Editing a nanobody against an anti-sigma factor antagonist

The target is an anti-sigma factor antagonist from an Anaerolineae bacterium, or possibly one domain of it: MDNFSVNQAVSGDVAVVTIAGRVDSLTSVTLESELSKAMKEHKKIVLDMKSVEYLSSAGVRAIMKVLQSTQKSGGGVKLASLSKTVSEVLENVGVTQFVQTFSSTDEAVTSF

The starting binder is a 112-residue nanobody: EVQLVESGGGLVQAGGSLRLSCVASGITIEERYMAWYRQPPGNERDWVATIFQDRTGYADSVKGRFTVSRDNAKNTLYLQMNSLEPEDTATYYCWDLFSLIWGQGTLVTVSS

Co-folded model of the target and the binder:
């Protein structure tokens, strides 16, 4: 049973990338590929993480890579709808010091 | 092959200072997301400090006492630890997010 998915939608000039399932060392490769596609068209990215069940260090790497790239283009990455578990992972690796998080995708989008 | 080698740990009296070094090979550390973690005896590995580009972040327990920095010419990450307390006793690890490589650790013991 494979419930990992990455889907992209557009809200104005913002790409909203919806991630579901487990982001592990294997699926993070797919996540990085999909974020690279989004960056070709958009420098403002919101990650909707409502359905993320697990986030590994490789998943964190994917997020920070896209942040680094979008900042060079004058954009950025914002995270939305984190579960308590995922939020704790990001705090425990120090990412929340560098990335804004929001309770909803709408709030994240309008914050640009 | 990416390697991170920590050094500078040892026995220090409470209130003292110590500087840890992490020499990197196989990567150029400039601008990378790199962090210090520590593992107190019998406990899990806890985040201590992160440097990313020209920004830094710290765990609440070490703010104002510890400073993370890097010397790009020496390809070395540092952790300056001041006002050390017995609760700072741990094995300290250097970590590079983009390679997902950890160092082997250096033991710091703070005695009262």
């Amino acid at each position: 049973m494979d419930n990992f998915s990455v889907n992209q939608a557009v809200s104005g000039d913002v790409a909203v990338v919806t991630i579901a399932g487990r982001v592990d060392s294997l699926t993070s490769v797919t996540l990085e590929s999909e974020l690279s596609k989004a960056m070709k068209e958009h420098k403002k990215i919101v990650l909707d993480m409502k359905s993320v069940e697990y986030l590994s260090s490789a998943g964190v790497r994917a997020i920070m890579k896209v942040l680094q790239s979008t900042q060079k283009s004058g954009g950025g990455v914002k995270l939305a709808s984190l579960s308590k578990t995922v939020s704790e992972v990001l705090e425990n690796v120090g990412v929340t010091q560098f990335v804004q998080t929001f309770s909803s995708t709408d709030e994240a989008v309008t914050s640009f | 092959e990416v390697q991170l080698v920590e050094s500078g740990g040892g026995l220090v009296q409470a209130g003292g200072s110590l500087r840890l070094s992490c020499v990197a090979s196989g990567i150029t550390i400039e601008e990378r997301y790199m962090a210090w973690y520590r593992q107190p005896p019998g406990n899990e590995r806890d985040w201590v400090a992160t440097i990313f580009q020209d920004r830094t972040g710290y765990a609440d327990s070490v703010k104002g006492r510890f400073t993370v920095s890097r010397d790009n010419a020496k390809n070395t990450l540092y952790l300056q630890m001041n006002s050390l307390e017995p609760e700072d006793t741990a094995t300290y690890y250097c970590w590079d997010l983009f390679s997902l490589i950890w160092g082997q650790g250096t033991l710091v013991t703070v005695s009262s």

The site is mostly helical, with hydrophobic target residues such as V60, M64, V93, V95 and F98 alongside polar R61, K65 and Q68. The nanobody meets it with its three binding loops (CDR1 to CDR3) and framework residues Y37 and W47. Numbering is sequential along each chain, not by an antibody scheme. Both chains have an F98, and edits always belong to the binder. All structures and binding effects here are computed, not measured at the bench.

The first variant combines Y33W and G57I. In CDR1, Y33 rests against target M64, V95 and F98 and hydrogen-bonds to the backbone of V93, G94 and V95. Binder G57 only grazes target Q97 and F98. According to the prediction, the pair makes the binder far worse at holding the target. No reliable pose emerges, so crowding by the larger side chains is only a guess.

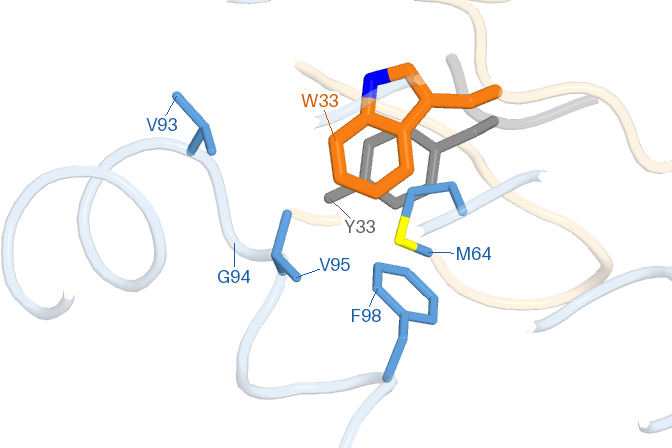
Y33W beside target M64, V93, G94, V95 and F98, with the old side chain gray, the new one orange and target residues blue. Here and below, any dashes link polar atoms that lie close in one sampled model; some don't hold up in repeat predictions, and the text doesn't count them.

Next come T50I, F52L and T56D in CDR2. T50 sits against target F98, T56 brushes it, and F52 spans target M64, Q68 and F98. Introducing these edits sharply lowers predicted affinity. The binder cannot be placed with confidence, leaving no contacts to explain the loss.

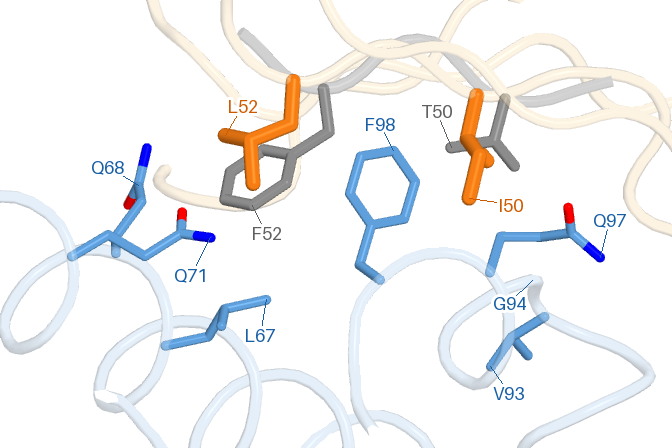
F52L and T50I near target L67, Q68, G94 and F98.

R32D and M34L change CDR1 residues that make no lasting contact with the target. With these edits, predicted binding gets better, and the variant becomes the running best. Neither new residue makes steady contact either. The charge reversal or a shift in loop shape might help, but the contacts do not say.

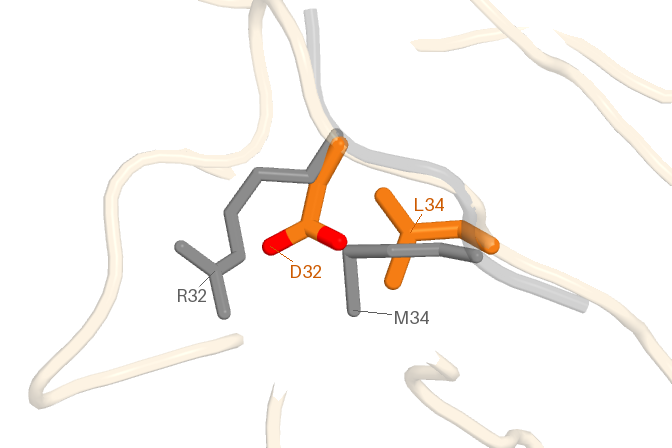
R32D and M34L, with no target residue close enough to draw.

On that background come F52L, Y58D and L100P. Here F52 touches target M64 and F98, Y58 skims target Q97, and L100 in CDR3 covers target S57 and A58. The variant is predicted to be strongly affinity-lowering. D58 makes a backbone hydrogen bond to target Q97, but L52 loses target M64 and P100 only grazes target R61. Thinner hydrophobic packing probably outweighs the new bond.

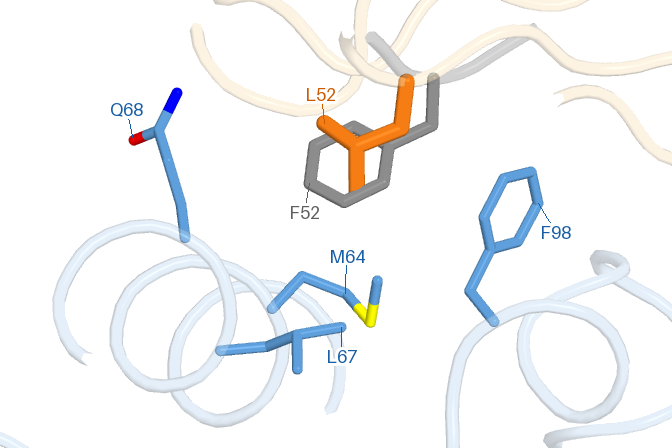
F52L beside target M64, L67, Q68 and F98.

Another variant carries R55A, L97I and L100S. R55 in CDR2 lies against target F98 and hydrogen-bonds to the backbone there and at Q97. In CDR3, L97 contacts target V60, R61 and M64, and L100 covers target S57 and A58. In the model, this mutant looks like a big step backward. A55 loses the hydrogen bonds, I97 keeps only target V60, and S100 trades its packing for a hydrogen bond to target R61. Any of these losses could matter.

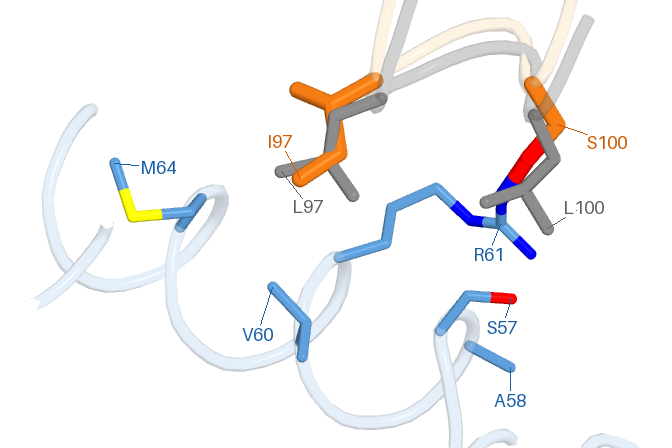
L97I and L100S near target S57, A58, V60, R61 and M64.

E31H, T50Y and F98Q edit all three loops. E31 makes a backbone hydrogen bond to target Q68, and T50 touches target F98. Binder F98 lies across target M64, K65 and Q68, with a backbone hydrogen bond to R61. Judged against the running best, the variant's predicted hold is far looser. No dependable pose results. Tyrosine may be too bulky at position 50, and glutamine lacks phenylalanine's broad nonpolar face.

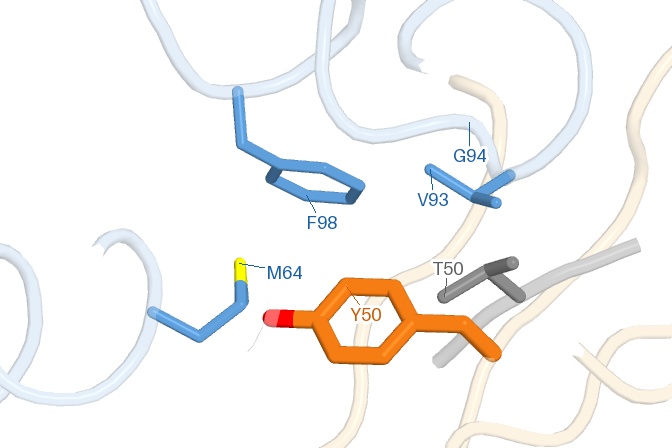
T50Y beside target M64, V93, G94 and F98.

L34M restores the original methionine, together with Q53M and D54S in CDR2. Q53 just reaches target Q68 and Q71, while L34 and D54 have no steady contact. The prediction has these edits making the binder better at holding the target, and all three carry forward. M53 now packs against target Q68 and K72, plausibly because flexible methionine suits the carbon stems of those polar side chains, though its effect is not isolated. Binder Y58 gains a backbone hydrogen bond to target Q97, while Y33 loses its bonds to the target backbone.

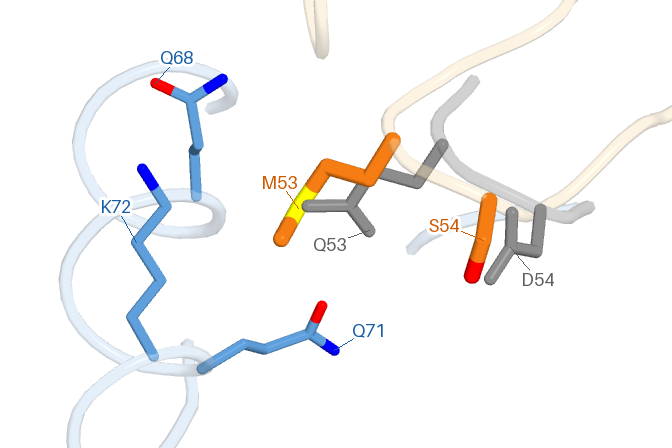
Q53M and D54S near target Q68, Q71 and K72.

T50D and L97F replace the threonine against target F98 and the leucine against target V60, R61 and M64. Introducing them greatly lowers computed affinity. There is no trustworthy pose to inspect. Burying a charge beside a hydrophobic ring is usually costly, and phenylalanine may not fit the leucine's space.

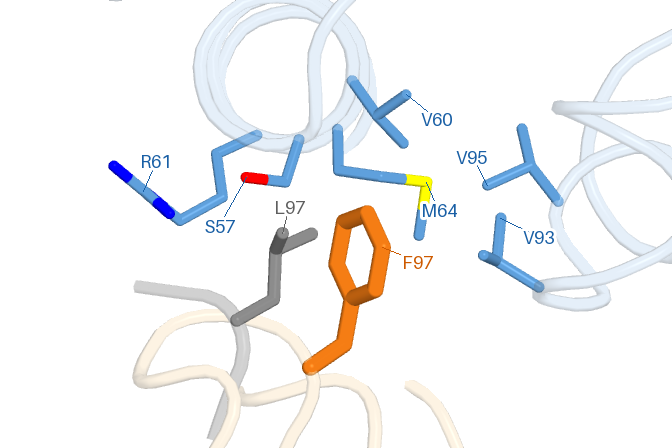
L97F among target V60, R61, M64, V93 and V95.

F52M and Y58F alter two CDR2 aromatics. F52 now contacts target M64, L67, Q68 and F98, and Y58 has its backbone bond to target Q97. For this pair, modelled binding gets much worse. F58 keeps the bond and M52 loses target Q68, while binder Y33 and Y37 gain hydrogen bonds to the target backbone. The missing ring or hydroxyl may matter, but the contacts hardly explain so large a drop.

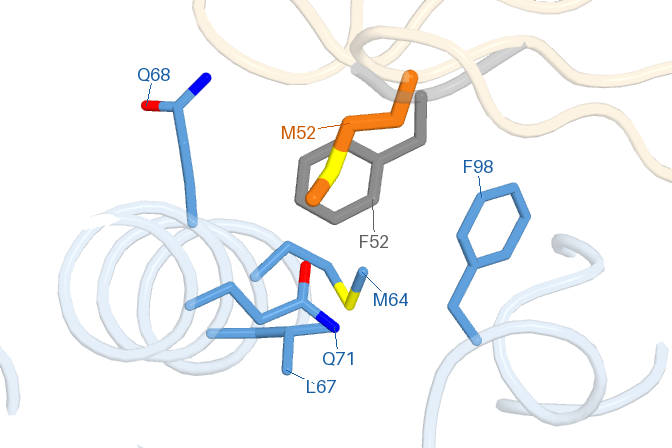
F52M beside target M64, L67, Q68, Q71 and F98.

I29G, E31D and S99R follow. Of the old residues, only E31 steadily engages the target, through a backbone hydrogen bond to Q68 and a salt bridge with K72. The variant is predicted to be affinity-enhancing and becomes the running best. The shorter D31 keeps both interactions, G29 and R99 make no lasting contact, and binder Y33 slips off target F98. The gain has no clear source in these contacts.

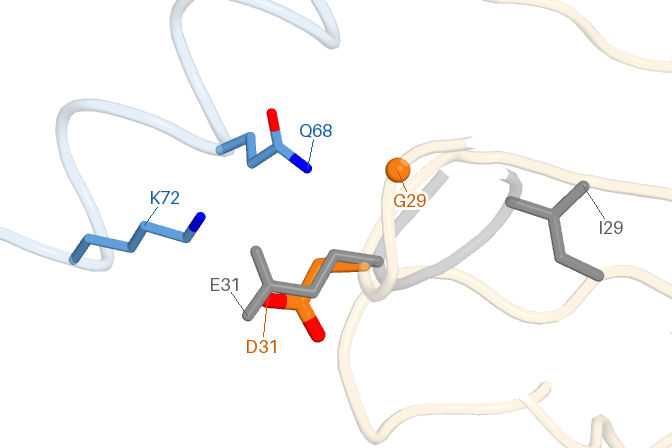
E31D and I29G, shown with target Q68 and K72.

The next variant combines D31Y, D32L and F52L. D31 engages target Q68 and K72, D32 brushes target Q68, and F52 spans target M64, L67, Q68 and F98. As modelled, the mutant looks like a major setback. Y31 and L32 have no steady contact, and L52 loses target Q68. Binder E30 takes over the salt bridge with target K72, apparently without making up the difference.

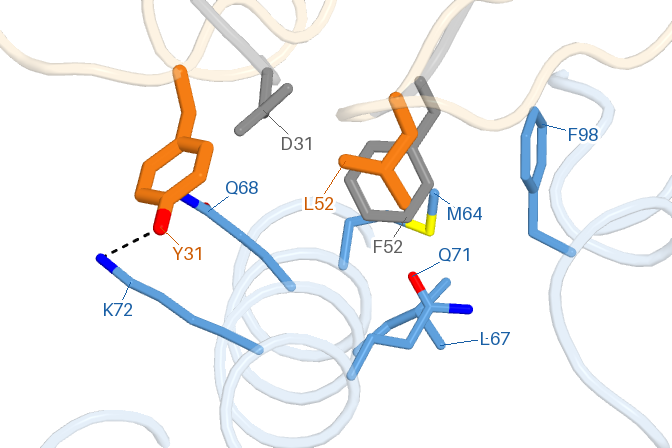
F52L and D31Y near target M64, L67, Q68, K72 and F98.

D31A, T50Y and F98E change the acid paired with target K72, the threonine against target F98, and the ring lying across target M64, K65 and Q68. Compared with the running best, the predicted hold is far looser. No convincing pose is found, just as when these positions were edited together before. A lost salt bridge, crowding and a charge beside target M64 are all plausible causes.

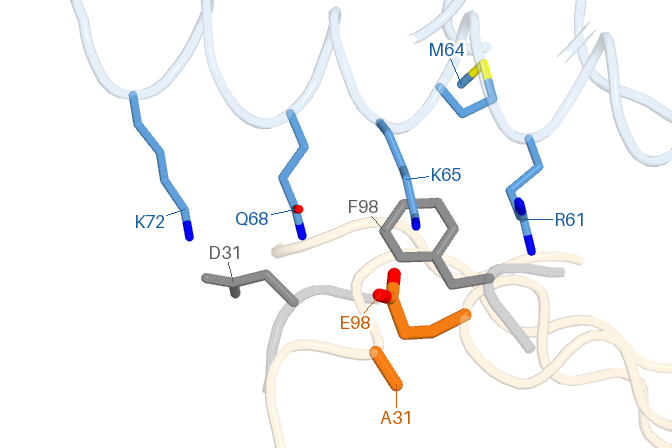
F98E and D31A laid onto the earlier design's pose, with target R61, M64, K65, Q68 and K72.

Y33R, F52L and T56I come next. Y33 now rests only on target M64, F52 spans its usual patch, and T56 skims target F98. According to the prediction, the edits leave the binder much worse at holding the target. R33 makes no steady contact, L52 again loses target Q68, and I56 remains peripheral. Binder D31 also loses its links to target Q68 and K72, suggesting a disturbance that spreads along CDR1.

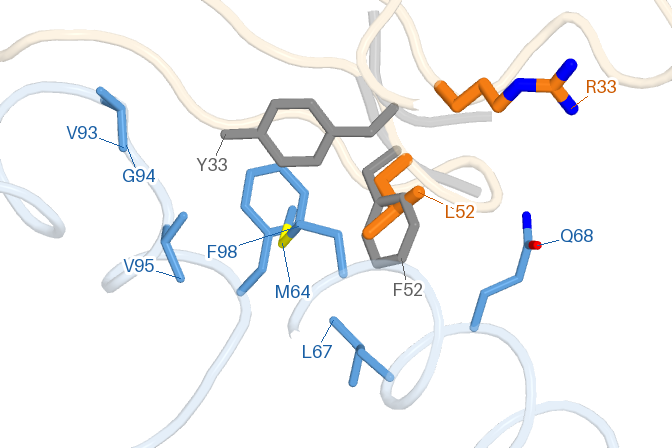
F52L and Y33R near target M64, L67, Q68, V95 and F98.

In the variant with F52Y, M53N and L100W, the old F52 and M53 share target Q68, M53 also reaches target Q71 and K72, and L100 covers target S57, A58 and R61. Introducing these edits steeply lowers expected affinity. Y52 loses target L67 and Q68, N53 merely grazes target Q71, and W100 loses target A58. Binder Y33 regains its bonds to the target backbone, but R55 and Y58 lose hydrogen bonding. Poorer packing along the helix is a likely contributor.

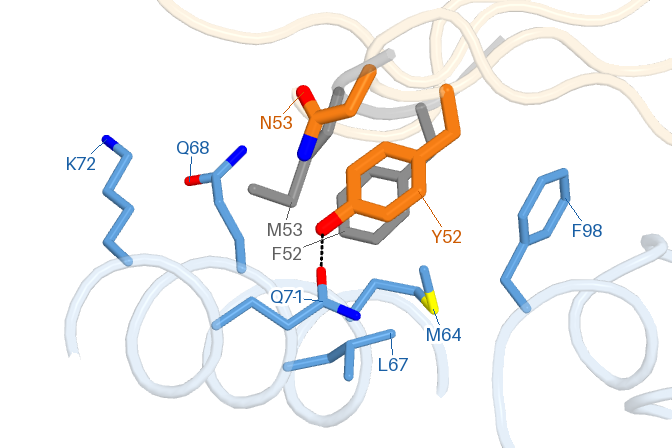
F52Y and M53N beside target M64, L67, Q68, Q71, K72 and F98.

T56N, L97F and F98W change a threonine that brushes target F98 and the two CDR3 residues sharing target R61 and M64. Here predicted binding gets worse. W98 keeps the old contacts and adds packing against target R61, but F97 loses target V60 and M64 and scarcely reaches R61. Binder D31 and M53 also lose some contact. Position 98 may accommodate a larger aromatic more easily than position 97, although the edits are not tested separately.

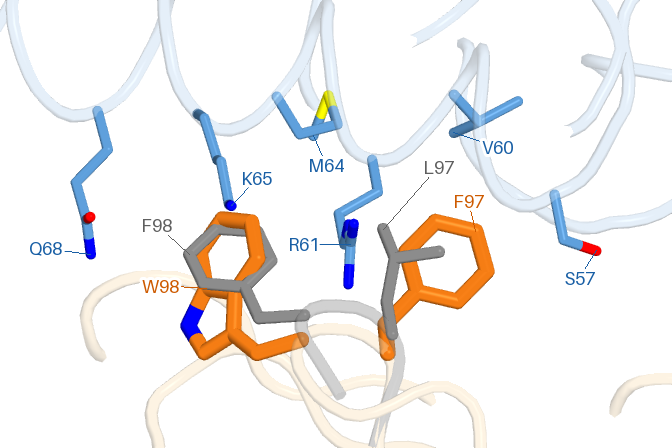
F98W and L97F near target V60, R61, M64, K65 and Q68.

D32Y, F52E and F98Q replace an aspartate that grazes target Q68 and two rings that both lean on target M64 and Q68. The variant is computed to be strongly affinity-lowering. It has no reliable pose, but polar side chains are probably poor substitutes for rings covering a hydrophobic surface.

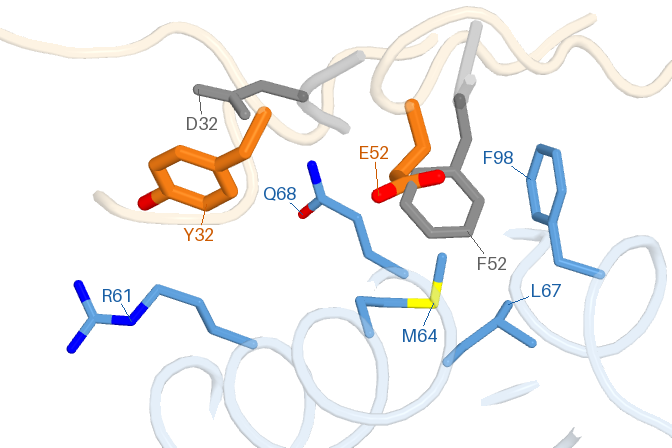
F52E and D32Y near target R61, M64, L67, Q68 and F98.

D31Y, T50M and L100Q revisit the acid paired with target K72, the threonine against target F98, and the leucine over target S57, A58 and R61. The mutant looks like a large step backward in the prediction. Y31 has no steady contact, M50 still touches target F98, and Q100 keeps only target S57, adding a hydrogen bond to it. That bond seems too little to offset the lost salt bridge and packing.

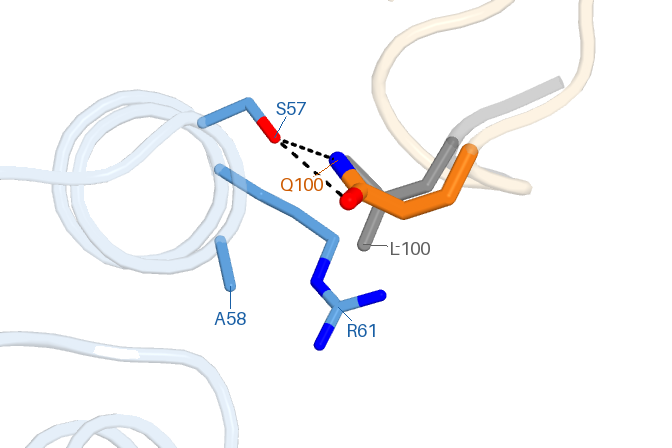
L100Q beside target S57, A58 and R61.

D31Y also appears with T50I and F52Y. D31 engages target Q68 and K72, T50 touches target F98, and F52 spans target M64, L67, Q68 and F98. Judged against the running best, the modelled hold is much looser. Y31 again disengages, while I50 adds contact with target G94. Y52 swaps packing on target Q68 for hydrogen bonds to its backbone and to Q71. Binder Y33 regains its backbone partners, but W47, M53 and Y58 each lose contact. The missing salt bridge and shifted packing may outweigh the new bonds.

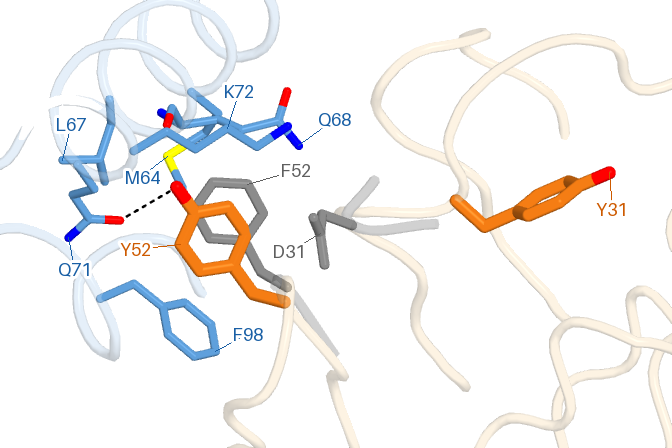
F52Y and D31Y near target M64, L67, Q68, Q71, K72 and F98.

The best design overall carries I29G, E31D, R32D, Q53M, D54S and S99R, and is predicted to bind far better than the start, with a confidently modelled interface: EVQLVESGGGLVQAGGSLRLSCVASGITGEDDYMAWYRQPPGNERDWVATIFMSRTGYADSVKGRFTVSRDNAKNTLYLQMNSLEPEDTATYYCWDLFRLIWGQGTLVTVSS

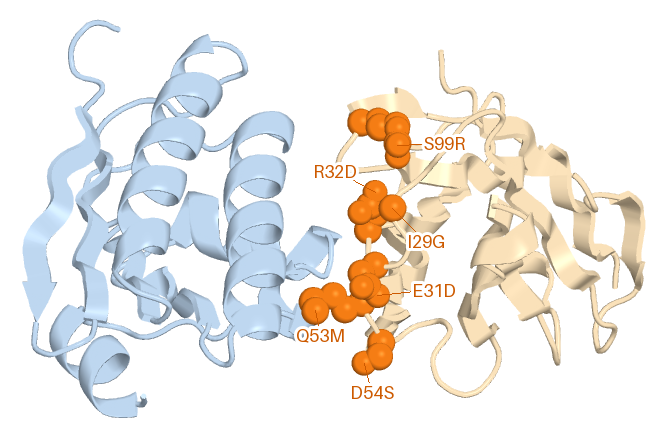
The whole final complex, with the target pale blue, the binder pale orange and side chains that differ from the start as orange spheres.

The predictions favor a binder that keeps a closely fitted hydrophobic core over target M64 and F98. On the binder, that means Y33, a small T50, phenylalanines at 52 and 98, and leucines at 97 and 100, with W47 against target V93 and G94. Around the core, they favor an acid at 31 facing target K72, a methionine at 53 lying along target Q68, Q71 and K72, and binder R55 and Y58 hydrogen-bonding around target Q97.

Because every variant carries several edits, these preferences are inferences. The predictions disfavor variants that put bulk or charge at binder position 50, replace F52 even with tyrosine, reshape L97 or L100, make position 98 polar, or remove the acid at 31. Extra hydrogen bonds repeatedly fail to rescue such variants. The predicted gains all come from leaving the core side chains in place and editing around its rim.